User: The target is a nuclease from Loccivirinae, possibly just one domain of it, and the binder is a 63-residue minibinder.

Target sequence: MLTDNLYWYRIKEFLYNHDGDTLKVVVDMGMRVCREVTLRAEGINSPELRGDTLEKARVSRDAAKEWFTKPGRKLVVKTYLDPGSYDRYTAEIFDAETEECFNKFMVDSGFADTYVYKWG

Starting binder: QASVDQLNEFADKFIDAIEAGDVSKGMQVLRDFMAEGLMDSNVREYVNHNIRLGRRILREAAQ

Folding the sequences together gives this model.
Amino acid sequence: MLTDNLYWYRIKEFLYNHDGDTLKVVVDMGMRVCREVTLRAEGINSPELRGDTLEKARVSRDAAKEWFTKPGRKLVVKTYLDPGSYDRYTAEIFDAETEECFNKFMVDSGFADTYVYKWG
Amino acid sequence: QASVDQLNEFADKFIDAIEAGDVSKGMQVLRDFMAEGLMDSNVREYVNHNIRLGRRILREAAQ
């Protein structure tokens, strides 16, 4: 679940993504501190990289990579601290200049579904 | 210092082999990638993620 902790950071560098909703980046936390973090895109679910969804998952993974690596991107991330996780964060990611939201792009373009998780 | 494209190529070859049931080929793909000398902590993390995925695929196929 999302926490009450709400933080905004610049993304200094995109490293790679596992799939369309899970990415590894370097965030600039200010005070000359940078950290490698795994971001889980908030509110979306990409196809799994196996079985019947494998090809669709590869398309989703590649679309996310292309979005993040588009020339001229200046990225910011709104993070939600998960108390049960030390290096994974749920996140909304934006291009700071165009205000385009990565999470919304993935759903609107058909690369991910909206996702509201309920335990149980 | 592997690029994202090199990581994706490895993952695709590895998972394709495992999905086809050819574990020997999957292990050869892994050995070949490791021999390229591109392993650092981030690459190892990416590779381990795919190994775990491969294990899940094999486990579910055995059900």

What is the site like?

Expert: It spans target strands (F14 to N17, K24, E36, T38), loops (H18, L49 to G51) and a largely basic helical face (L54, R58, R61, D62, K65). The binder meets it with helices 1 and 3. All structures and outcomes here are in silico predictions, drawn from a model's assessment of the interface rather than from measurement.

User: The first round is I57L. In helix 3, the binder's I57 rests against target R50. What happens?

Expert: Predicted binding is greatly reduced, and the model cannot place the variant reliably. Leucine is equally hydrophobic, so isoleucine's branching may be what fits against the arginine.

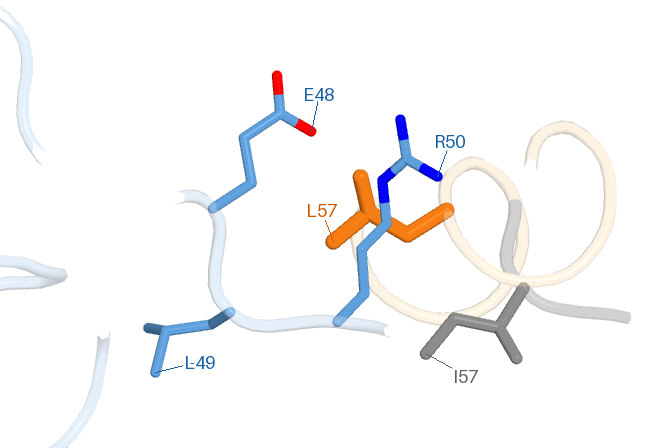
I57L overlaid on the earlier pose near R50, with the old side chain gray, the new one orange and target residues blue. Each close-up shows one of several predicted models, with close polar atoms joined by dashes; the discussion ignores those that don't recur across predictions.

User: What about R56H? Binder R56 sits near target R50, another positive charge.

Expert: It scores far below the starting design, with no dependable pose. Removing a like charge might ease repulsion, so the contacts don't explain this.

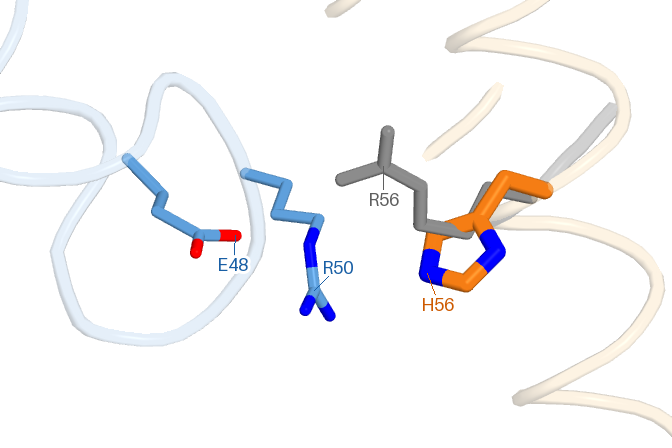
R56H overlaid on the earlier pose, with target E48 and R50.

User: And H49V, where the binder's histidine lies against target H18?

Expert: The modelled interaction gets much weaker, and the placement becomes uncertain. Valine is short, lacks a ring and favors helices less, so it may fail to cover H18.

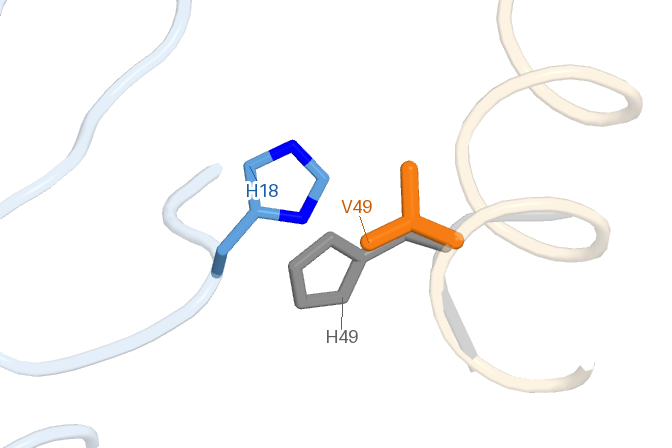
H49V overlaid on the earlier pose beside target H18.

User: Next is D12A in helix 1. Binder D12 forms salt bridges with target R58 and R61, and also hydrogen bonds to R58's backbone.

Expert: That is a large predicted loss, without a trustworthy pose. Alanine has no carboxylate, so it presumably cannot hold these arginines.

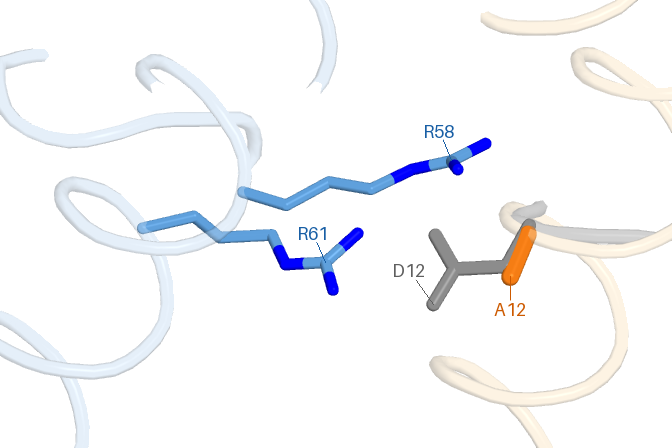
D12A overlaid on the earlier pose, facing target R58 and R61.

User: How does V4L fare? Binder V4 nestles against target Y16 and K65.

Expert: It is expected to be a much weaker binder. Leucine keeps those contacts and reaches target F14, but binder N42 loses its hydrogen bond to target K24. The extra bulk may nudge the binder out of position.

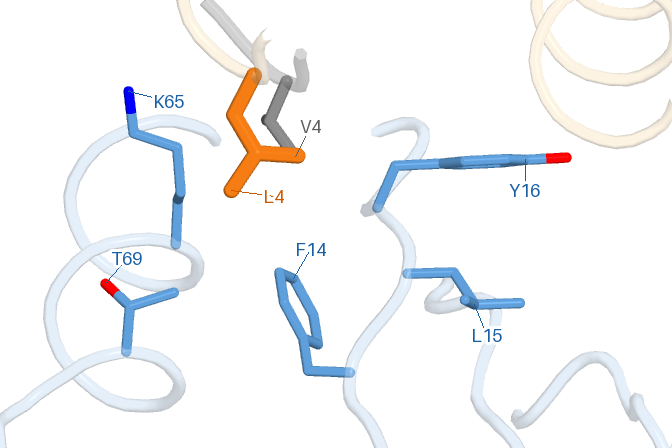
V4L among target F14, Y16 and K65.

User: Then comes D5R. The binder's aspartate makes a salt bridge with target K65.

Expert: Predicted binding falls sharply, and no convincing complex emerges. The likely cause is losing the acidic partner for K65, with repulsion possibly adding to it.

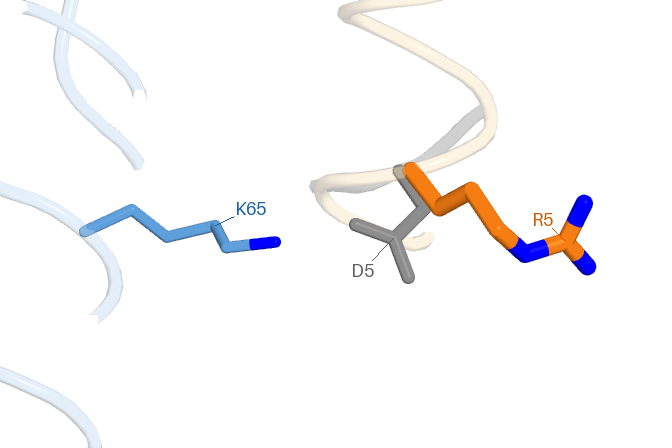
D5R overlaid on the earlier pose next to target K65.

User: What does L7K do, given that binder L7 leans on target Y16?

Expert: The modelled interaction weakens greatly, leaving the pose in doubt. Leucine offers the ring a nonpolar surface, whereas lysine's charge is probably costly to bury there.

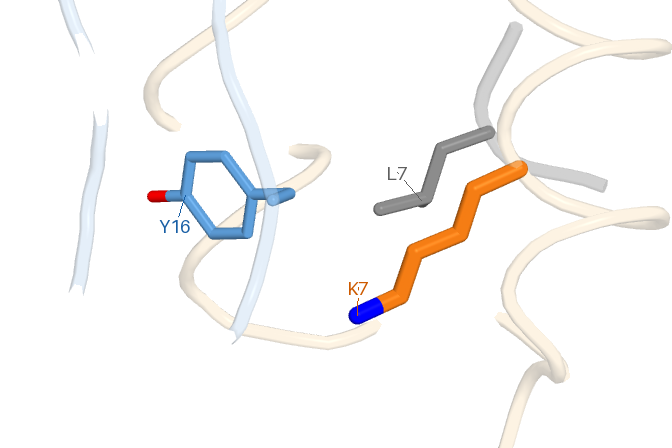
L7K overlaid on the earlier pose beside target Y16.

User: D12E returns to the binder aspartate that engages target R58 and R61. What is the result?

Expert: It scores far below the starting design and cannot be placed with confidence. Glutamate keeps the charge but is a carbon longer. Together with D12A, this suggests the site needs a carboxylate at aspartate's reach.

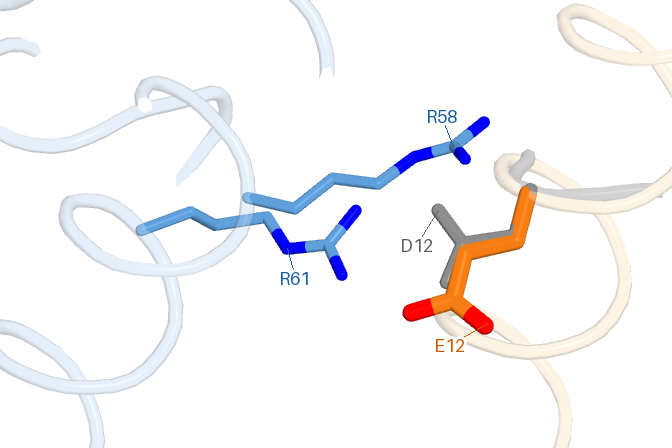
D12E overlaid on the earlier pose, with target R58 and R61.

User: Now E45F, in helix 3. Binder E45 hydrogen bonds to target Y16 and forms a salt bridge with target K24.

Expert: Expect a much weaker binder, with no settled pose. Phenylalanine can make neither bond, and its bulk may crowd this polar spot.

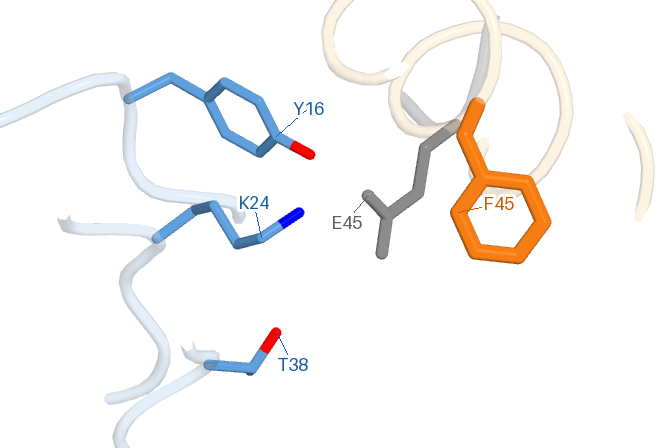
E45F overlaid on the earlier pose near target Y16, K24 and T38.

User: And Y46F? The binder's tyrosine sits against target Y16.

Expert: Predicted binding is greatly improved, making this the best design so far. F46 still touches target Y16, so the contacts alone don't explain the gain. Perhaps the hydroxyl is costly to bury, and removing it lets the ring settle.

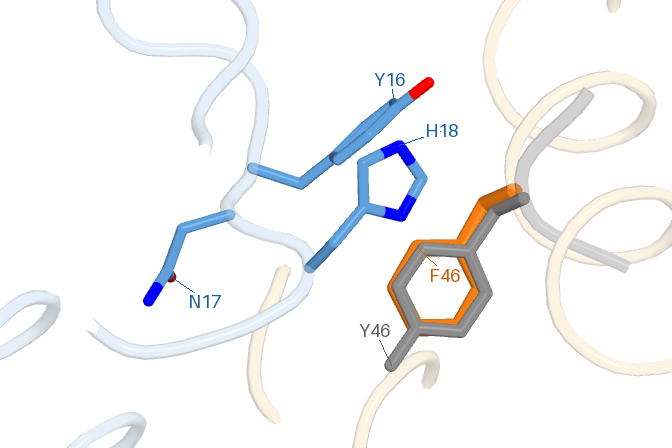
Y46F beside target Y16, N17 and H18.

User: With Y46F carried forward, the next substitution is N8H. In helix 1, binder N8 touches target R61.

Expert: The modelled interaction gets stronger, so Y46F/N8H becomes the best design so far. H8 hydrogen bonds to target N17, including its backbone, and to R61, while lying against R61 and K65. Binder F46 now also reaches target H18. Histidine's polar ring seems to link the target's strand and helix in a way the smaller asparagine does not.

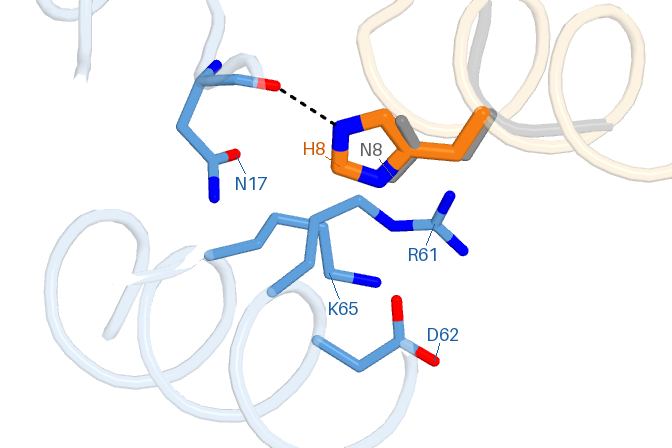
N8H among target N17, R61, D62 and K65.

User: On that design, what about D5N, at the binder's salt bridge to target K65?

Expert: It brings a large predicted loss and an unreliable pose. Asparagine is about aspartate's size but neutral. Taken with D5R, that points to the negative charge as what matters.

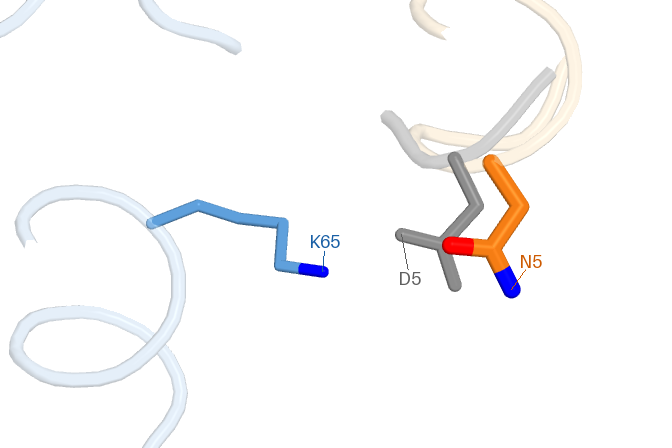
D5N overlaid on the earlier pose next to target K65.

User: How about V43I? Binder V43, in helix 3, has no consistent contact with the target.

Expert: It scores far below the best design so far, and its placement is unclear. The contacts offer no explanation, though an added carbon might disturb how the binder's own helices fit together.

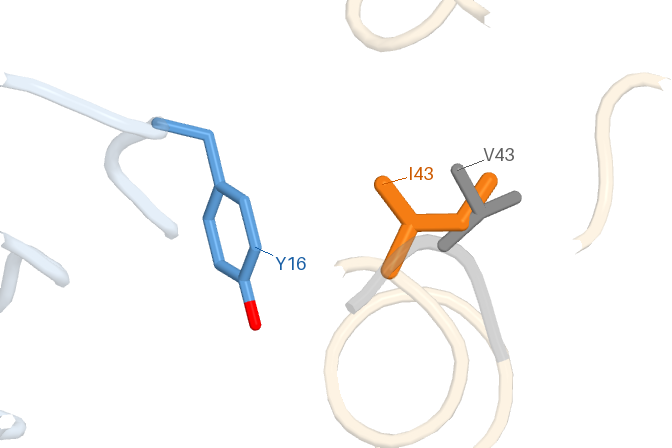
V43I overlaid on the earlier pose, with target Y16.

User: Next is F46S. The binder's ring now touches target Y16 and H18.

Expert: Predicted binding is heavily reduced, with no credible pose. Small, polar serine probably leaves a gap. Phenylalanine scores above both tyrosine and serine, suggesting a preference for a large, nonpolar side chain.

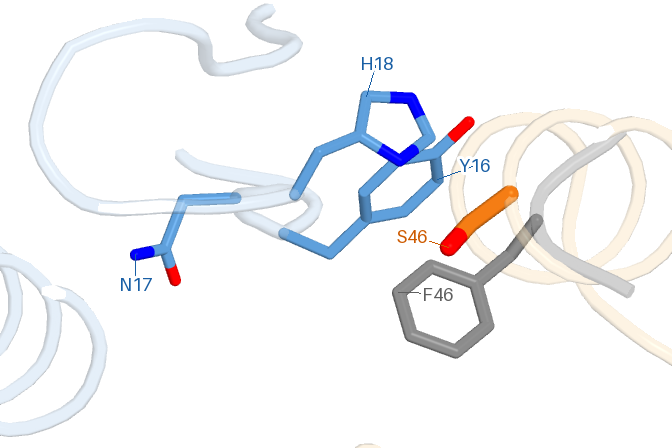
F46S overlaid on the earlier pose beside target Y16, N17 and H18.

User: What of R56L, replacing the binder arginine close to target R50?

Expert: This is expected to be a far weaker binder, and the model settles on no pose. As with histidine, removing the like charge does not help. Arginine may support the binder's own structure, but the target contacts leave that open.

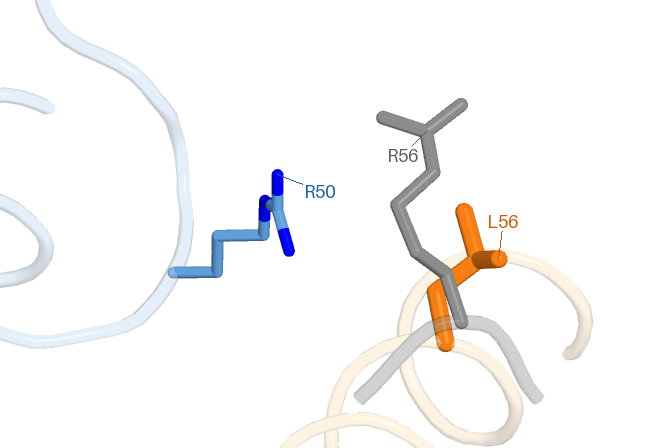
R56L near target R50.

User: And D16Y? In helix 1, binder D16 makes a salt bridge with target R58.

Expert: The modelled interaction gets much weaker. The new tyrosine finds no lasting target contact. Binder D12 also loses its hydrogen bond to target R58's backbone, and binder L53 no longer touches target R50. Losing the salt bridge apparently loosens other parts of the interface.

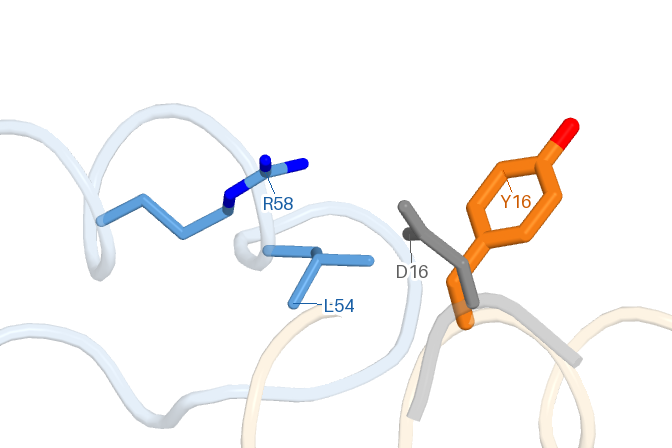
D16Y with target L54 and R58.

User: What happens with E19M? Binder E19 hydrogen bonds to the backbone of target G51.

Expert: The predicted loss is large, and the pose is uncertain. Methionine has a similar length but is a poor hydrogen bond acceptor, so it probably lets go of this loop.

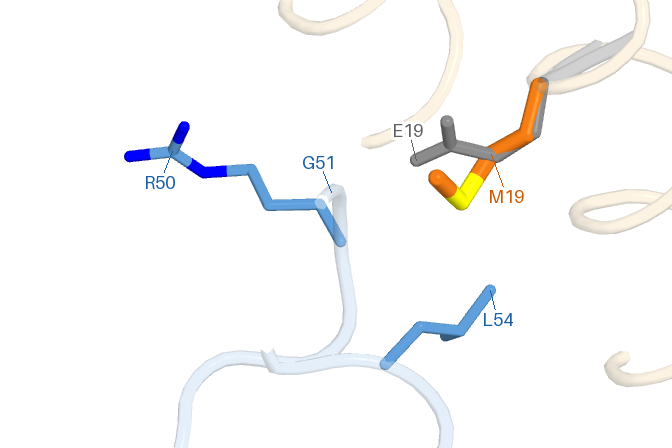
E19M overlaid on the earlier pose near target R50, G51 and L54.

User: Which design is best overall?

Expert: N8H/Y46F scores far above the start and has a confidently predicted interface.

Final binder: QASVDQLHEFADKFIDAIEAGDVSKGMQVLRDFMAEGLMDSNVREFVNHNIRLGRRILREAAQ

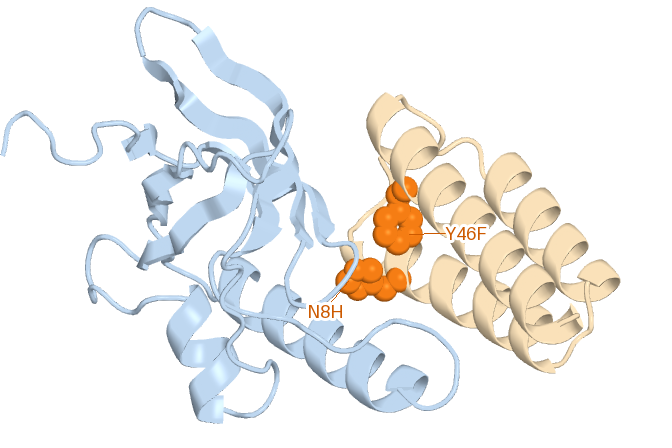
The final complex, with the target pale blue, the binder pale orange and the N8H and Y46F side chains as orange spheres.

User: So what does this target want from a binder?

Expert: The predictions favor acidic residues facing its positive charges: binder D5 for K65, D12 for R58 and R61, D16 for R58, and E45 for K24. They also favor binder E19 for the target's G51 backbone, and histidine at binder position 8 to join target N17 and R61.

Around target Y16, they favor snug nonpolar side chains: binder V4, L7 and especially F46. The binder's H49 suits target H18, and its I57 suits target R50. Binder V43 and R56 are worth keeping, for unclear reasons. Binder I15, N42, L53 and E60 also touch the target but are untested.

The predictions argue against removing those acids, putting a charge at position 7, or placing a hydroxyl-bearing side chain at 46. Shape appears to matter as much as chemistry, since even V4L, D12E, V43I and I57L bring large predicted losses.